The target is a DUF6759 domain-containing protein from Weeksellaceae, possibly a single domain of it. Its site centres on a helix that mixes leucines with polar side chains, with strands and loops nearby.

Target sequence: MKKYLFLTAAASLLSSCNMMNYGVYNRFPKYPSYPGNNNTSVTNTEQEYNELMKTYKPETEAVLNDLLNSTNPNALNTSLVVKNESSCNMVLTVSGNNGFKRIPIGTGKVGYAMLRKGIYTLSANVCRKVYRETMNVNTSQQITLSN

Starting nanobody (VHH) binder: QVQLVESGGALVQPGGSLRLSCAASGFTSRILSMRWYRQAPGKEREWVAAIFISYGSTYYEDSVKGRFTISRDDARNTVYLQMNSLKPEDTAVYYCAAVVSLSDSPDDVINLIIHWGQGTQVTVSS

Modelled complex:
């Protein structure tokens, strides 16, 4: 896991540059996946993805509404946006004291969820690699997962 | 060519009601959401309410929940804001906005344009 603090500050210092390039470029930092894990097969993940897709209701409208509005620092909820740049379908598990969600995200697609603010462990099998991150979700989180 | 025309702004007493209308015309791209924003003197424009066209889902800023209702007339491509129990703090220019996708994909939320109306004045004063 790389520290964003200095790179994020440098990106913020470029705010005098082209604002559209700055905003888009900074919305989807990539997070590493760790090799050498695991026993979870691509077939198991594909089966879980297909099963969840039968009943999954995307939260795209709620997240879009959240992103289009002025921030309210007192809001109890925020959004999660996860881009799947891997070559495999995935299921992102979001687990914490304040909630639990499984989000099926097709290859090349974006997953959207609303979350109550709090600490969560995010995990997924990204093809043959494992992604796992614990984070404090107190503002909108926009991440990219790749293999 | 694209137009959003607001109407219905007026002077009302505290506790009163108003209904704002926003008629949309000239849109050739898919409208994803119709929205109301407001701007009080000396303040930044703030979001008030939204309706999403596909499923009709509605969303409200906390300070107007229970008092304001956004609704849509599909046949006329018109959006309404019913404002009840009006307070002096609701005094603002109210703007209609339409969020339009530049993509044919329903999942593409990063290529959006917001079109704005010219606004209608709402004044709540005794």
């Amino acid at each position: 896991m790389k520290k964003y603090l200095f790179l994020t500050a440098a990106a913020s210092l470029l705010s005098s540059c082209n604002m559209m390039n700055y905003g888009v470029y900074n919305r989807f930092p990539k997070y590493p996946s760790y090799p050498g894990n695991n026993n979870t097969s691509v077939t198991n993940t594909e089966q879980e993805y297909n099963e969840l897709m039968k009943t999954y209701k995307p939260e795209t409208e709620a997240v879009l509404n959240d992103l289009l509005n002025s921030t309210n620092p007192n809001a109890l909820n925020t959004s999660l946006v996860v881009k799947n740049e891997s070559s495999c379908n995935m299921v992102l598990t979001v687990s914490g004291n304040n909630g639990f969600k499984r989000i099926p995200i097709g290859t090349g697609k974006v997953g959207y969820a609303m979350l109550r603010k709090g600490i969560y462990t995010l995990s997924a099998n990204v093809c043959r690699k494992v992604y796992r991150e614990t984070m404090n979700v107190n503002t909108s989180q926009q991440i990219t997962l790749s293999n | 060519q694209v137009q959003l025309v607001e109407s219905g702004g007026a002077l009302v007493q505290p506790g009163g009601s108003l209904r704002l209308s926003c008629a949309a015309s000239g849109f050739t791209s898919r409208i994803l959401s119709m929205r109301w924003y407001r701007q009080a003197p000396g303040k930044e424009r703030e979001w008030v309410a939204a309706i999403f066209i596909s499923y009709g889902s509605t969303y409200y800023e906390d300070s107007v929940k229970g008092r304001f209702t956004i609704s849509r007339d599909d046949a006329r491509n018109t959006v309404y804001l019913q404002m009840n129990s009006l307070k002096p703090e609701d005094t603002a220019v109210y703007y209609c906005a339409a969020v339009v996708s530049l993509s044919d994909s329903p999942d593409d939320v990063i290529n959006l344009i917001i079109h704005w109306g010219q606004g209608t004045q709402v004044t709540v004063s005794s």

Residues are numbered sequentially along each chain, without an antibody scheme. At the start, the binder's CDR2 loop meets target E61, L64 and N65, while CDR1 and the framework meet target N65, L68 and N69. CDR3 lies against both leucines and reaches the target strand carrying Y112. All structures and binding effects here are predicted by computation, and none is measured in a laboratory. Each trial is compared with the reference, the best design up to that point.

## Trial 1: position 99

What does V99->M in CDR3 do to the starting design?

Result: It ranks worse. Binder V99 rests against target L68, and the variant yields no reliable pose. A compact valine may fit beside this leucine better than a long, flexible methionine.

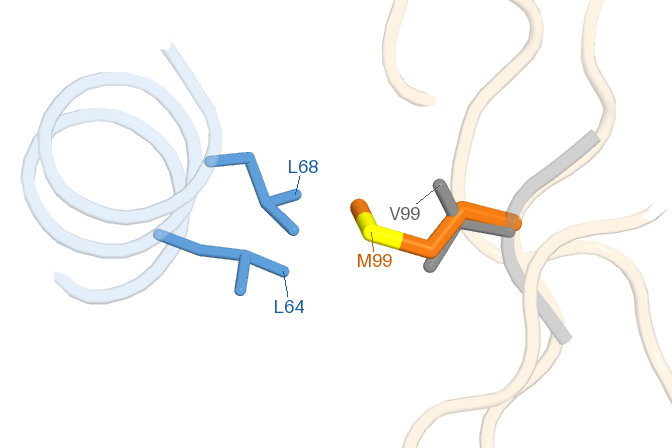
V99->M is overlaid on the earlier pose near target L64 and L68, with the old side chain gray, the new one orange and target residues blue. Only one of the repeated predictions is pictured each time, with dashes for its possible hydrogen bonds; only those that persist from model to model count as bonds in the text.

## Trial 2: positions 52 and 55

How does the CDR2 pair F52->N/Y55->H fare?

Result: It is far inferior by the score. Binder F52 lies across target E61, L64 and N65, whereas binder Y55 only grazes E61. The variant cannot be placed with confidence. Losing the phenyl ring is a plausible cause, but the two changes are not separated.

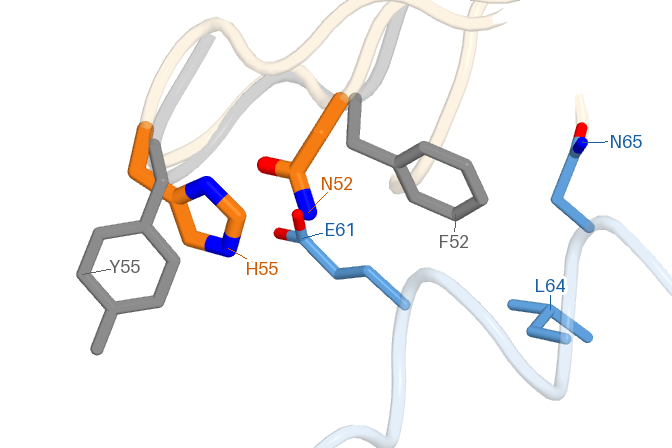
F52->N/Y55->H is laid onto the earlier pose beside target E61, L64 and N65.

## Trial 3: position 52

What follows from F52->H alone?

Result: The change is expected to reduce affinity. No dependable pose emerges to compare with phenylalanine's packing on the target helix. Histidine is aromatic but smaller and more polar, which suggests that a ring alone is insufficient here.

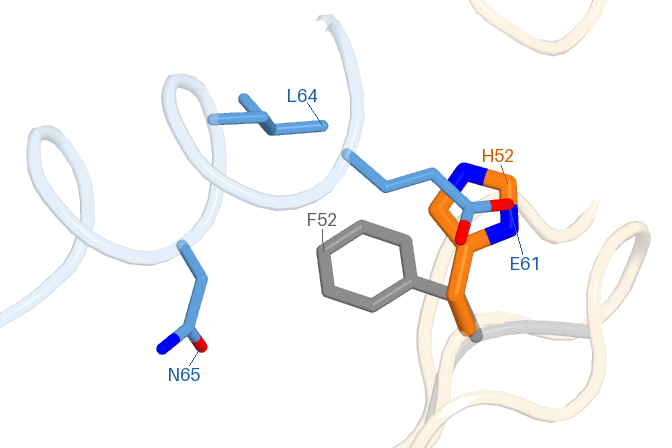
F52->H is superimposed on the earlier pose with target E61, L64 and N65.

## Trial 4: positions 59 and 107

Where does Y59->K/D107->M rank?

Result: It ranks worse than the reference. Y59 in CDR2 leans on target N65, and the backbone of D107 in CDR3 hydrogen-bonds to target Y112. The variant's placement is uncertain. Lysine lacks tyrosine's flat face, and methionine could alter the loop's shape, so either might be responsible.

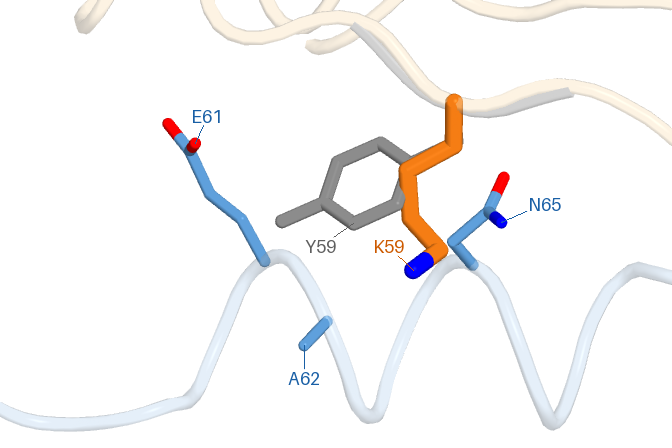
Y59->K is overlaid on the earlier pose near target E61, A62 and N65.

## Trial 5: positions 55 and 113

What is the effect of Y55->S/I113->K?

Result: The pair is superior by the score, and both changes carry forward. In CDR2, S55 hydrogen-bonds to target E61, which tyrosine only brushed. A short hydroxyl side chain is a natural partner for a carboxylate. CDR3 position 113 has no persistent target contact before or after. The new bond may explain the gain, although neither change is tested alone.

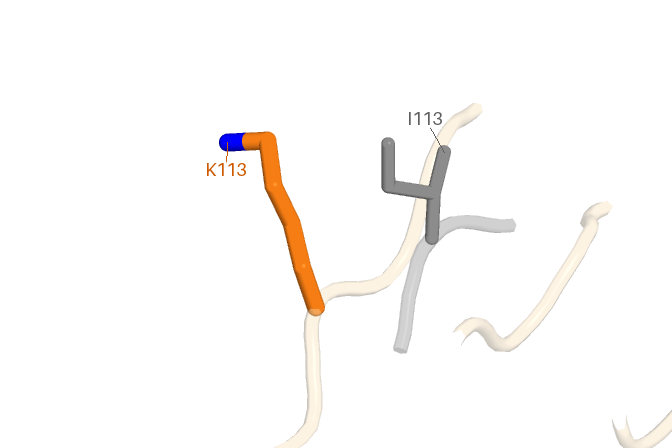
I113->K is shown with no target residue near enough to draw.

## Trial 6: position 110

How does I110->L in CDR3 compare with the reference?

Result: It ranks better and becomes the reference. Binder I110 touches target V110, whereas leucine, in a shifted pose, meets target F28, V81 and Y112. The two side chains differ only in branching, so shape probably helps the loop settle against this hydrophobic patch.

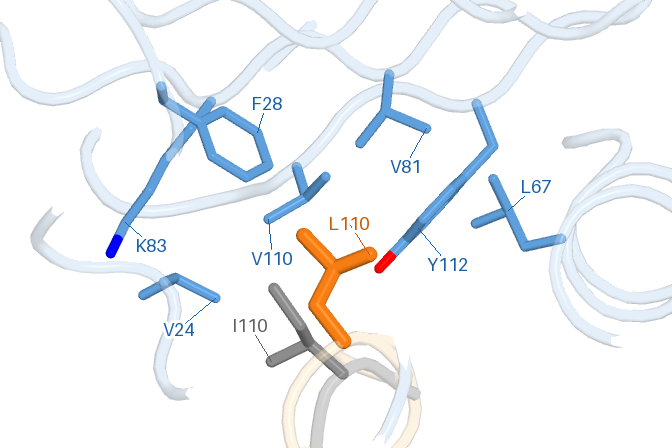
I110->L appears among target residues including F28, V81, V110 and Y112.

## Trial 7: position 35

What happens with R35->P in CDR1?

Result: The ranking is essentially unchanged, and the reference keeps arginine. Binder R35 hydrogen-bonds to target N65 and N69 and lies against L68, while proline makes no lasting contact. The pose moves, and binder Y37 trades its hydrogen bond to the target L68 backbone for one to N69. That rearrangement may compensate, but the contacts do not fully explain the tolerance.

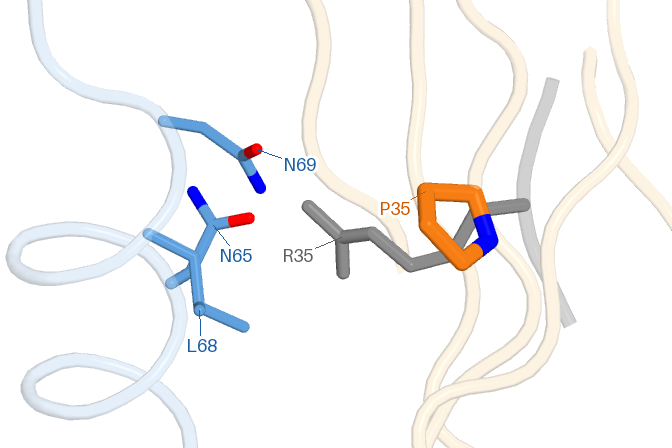
R35->P is shown beside target N65, L68 and N69.

## Trial 8: positions 52 and 108

What is predicted for F52->Q/D108->L?

Result: The pair is expected to reduce affinity sharply. Glutamine replaces the binder's ring on the helix with a flexible polar chain, while D108 in CDR3 has only a glancing contact with target Y112 to lose. No trustworthy pose results. Trial 3 makes position 52 the likelier cause, without clearing position 108.

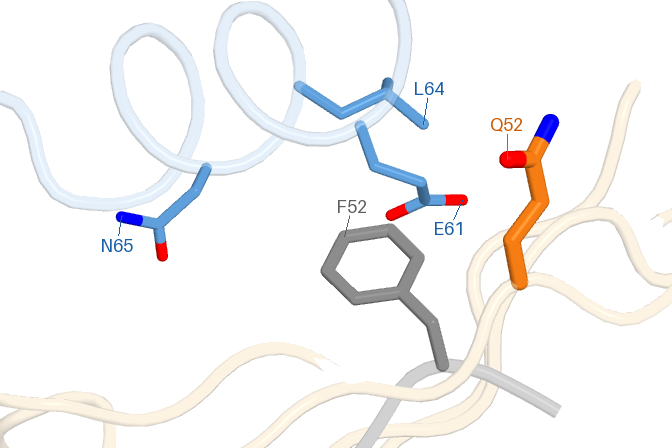
F52->Q is shown with target E61, L64 and N65.

## Trial 9: position 112

How does the design respond to L112->F in CDR3?

Result: This change is expected to enhance affinity, and it is kept. Binder L112 scarcely reaches target L64 and L68. Phenylalanine packs against both, as well as target Y22 and G23, and its backbone hydrogen-bonds to that of G23. As the pose shifts, binder L102 meets target Y22, binder L110 meets target Y25, and binder K113 hydrogen-bonds to target Y22. The larger ring appears to bridge the helix and the neighbouring loop.

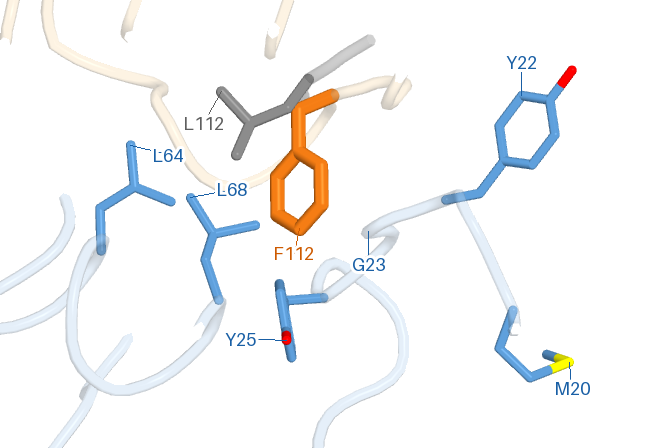
L112->F is seen among target residues including Y22, G23, L64 and L68.

## Trial 10: position 52

What does the added hydroxyl of F52->Y do?

Result: The variant is inferior by the score. Tyrosine retains the packing on target E61, L64 and N65 and adds hydrogen bonds to E61 and N65. Binder D107 gains a bond to the target V110 backbone but loses its salt bridge with target K109. Binder Y37 and W47 also lose hydrogen bonds to target L68 and S70, respectively. Accommodating the hydroxyl may cost more elsewhere than it returns locally.

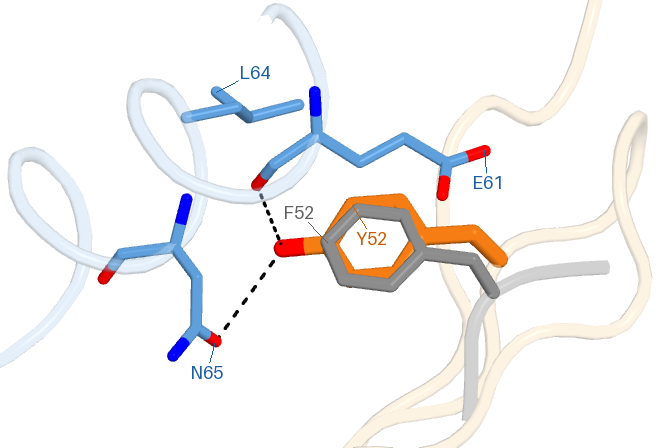
F52->Y is drawn next to target E61, L64 and N65.

## Trial 11: positions 52 and 59

Where does F52->L/Y59->F place?

Result: It ranks far worse. Binder L52 keeps contact with target E61 but loses L64 and N65, and binder F59 keeps target N65 but loses E61. Binder S54 gains a hydrogen bond to target E61, yet the links from binder W47 to target S70 and binder D107 to target K109 disappear. Thinner coverage of the helix is a likely reason, with each change's share unknown.

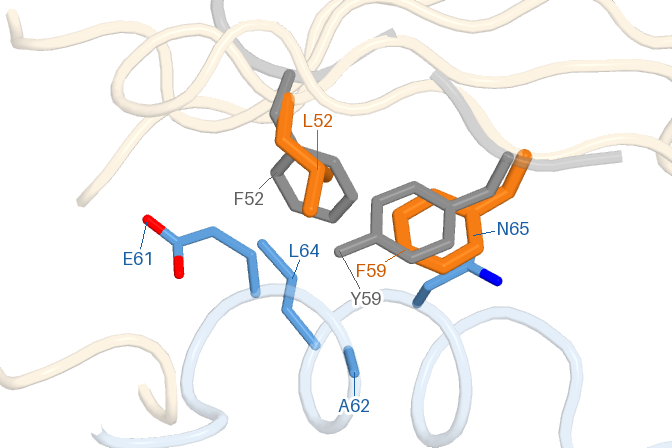
F52->L/Y59->F is shown with target E61, A62, L64 and N65.

## Trial 12: positions 35 and 110

What comes of R35->W/L110->P?

Result: By the score, this pair is greatly inferior. In the reference, binder R35 bonds to target N65 and N69, and binder L110 nestles against target Y25, F28 and Y112. The variant has no reliable pose. Tryptophan may crowd the helix, or proline may distort CDR3 and remove packing. Given trial 7, the loss of arginine alone is an unlikely explanation.

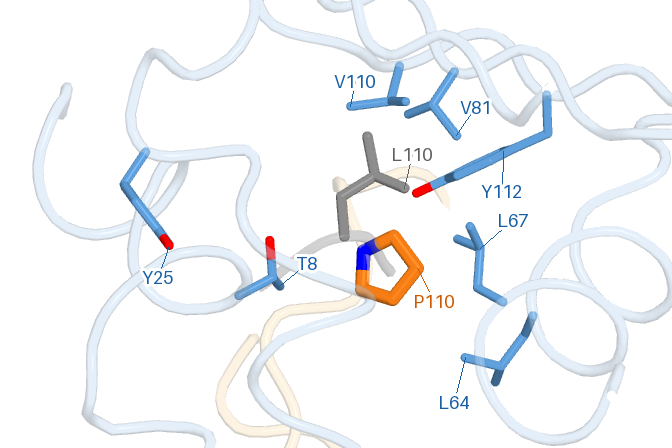
L110->P is drawn with target residues including Y25, V81, V110 and Y112.

## Trial 13: position 112

How does F112->E affect the design?

Result: It is expected to reduce affinity. Binder F112 spans target Y22, G23, L64 and L68, but glutamate reaches only L68. In the altered pose, binder W47, L102 and L110 lose their links to target S70, Y22 and Y25, respectively. A carboxylate seems poorly suited to this largely nonpolar space.

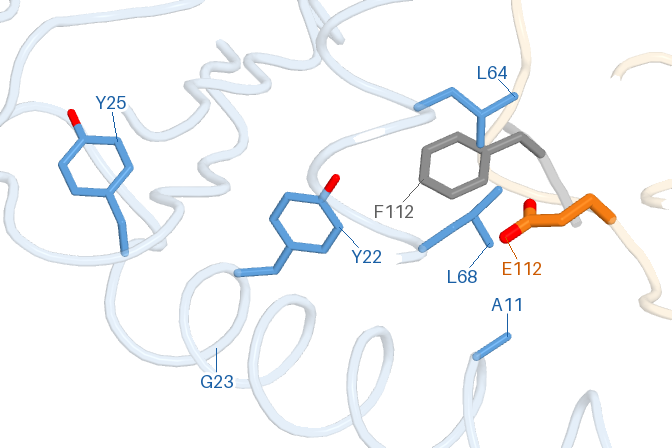
F112->E appears with target residues including Y22, G23, L64 and L68.

## Trial 14: positions 59 and 113

How does Y59->T/K113->E compare?

Result: The combination ranks worse. Binder Y59 covers target E61 and N65, whereas threonine merely skims N65. Binder position 113 gives up its hydrogen bond and packing with target Y22 and touches target M19 instead. The pose moves, and binder W47, F52 and L102 lose contacts too. Both helix and loop seem less well held, so neither change can be singled out.

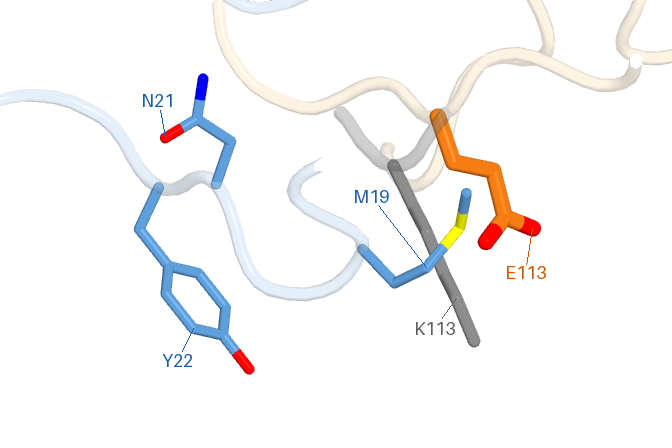
K113->E is shown near target M19, N21 and Y22.

## Trial 15: position 110

What does L110->I, a return to the starting residue, do now?

Result: It is superior by the score and is retained. Both side chains contact target Y25 and F28, but isoleucine meets V81 in place of Y112. Binder Y59 gains a hydrogen bond to target E61, and binder D107 packs against target K109 and bonds to the V110 backbone, while binder V109 leaves target L64. The preference is opposite to that in trial 6. Binder F112 is the only other sequence difference, so its effect on the pose probably changes which shape fits.

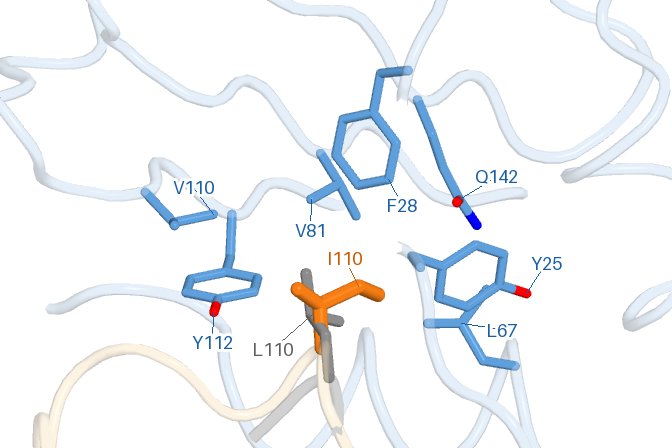
L110->I is seen among target residues including Y25, F28, V81 and Y112.

## What this target wants from a binder

The best design in the series is that of trial 15. It differs from the start by Y55->S/L112->F/I113->K, ranks far better, and has a confidently predicted interface.

Final sequence: QVQLVESGGALVQPGGSLRLSCAASGFTSRILSMRWYRQAPGKEREWVAAIFISSGSTYYEDSVKGRFTISRDDARNTVYLQMNSLKPEDTAVYYCAAVVSLSDSPDDVINFKIHWGQGTQVTVSS

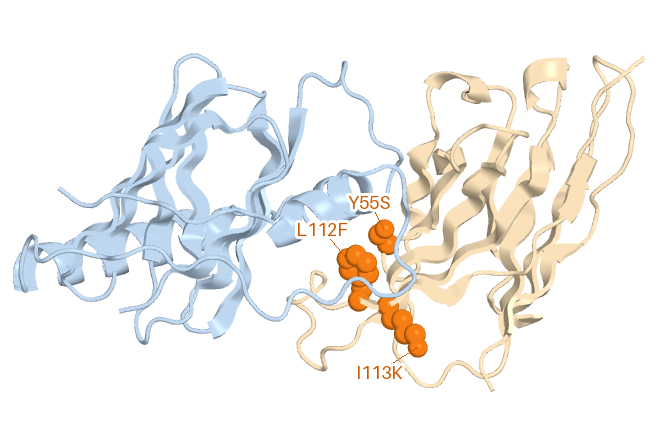
The whole final complex shows the target in pale blue and the binder in pale orange, with side chains that differ from the start as orange spheres.

The predictions favor two binder phenylalanines against the target helix. F52 covers target E61, L64 and N65, and every variant replacing it ranks worse, even tyrosine with its extra hydrogen bonds. F112 connects target L64 and L68 to the loop at G23 and outranks both leucine and glutamate.

Beside these rings, the predictions favor branched hydrophobic side chains on the binder: valine over methionine at 99, against target L68, and isoleucine at 110 once F112 is present, against target Y25, F28 and V81. Binder S55 and Y59 offer hydroxyls to target E61, K113 lies against target Y22, and D107 holds the target strand, although the evidence for these four comes only from paired changes. Binder R35 forms hydrogen bonds, yet proline replaces it at little apparent cost.

The predictions argue against smaller or more polar residues at binder position 52, a longer chain at 99 and a negative charge at 112. With less certainty, they also discourage replacing Y59, and they leave open whether tryptophan at 35 or proline at 110 is tolerable alone, while strongly disfavoring the two together.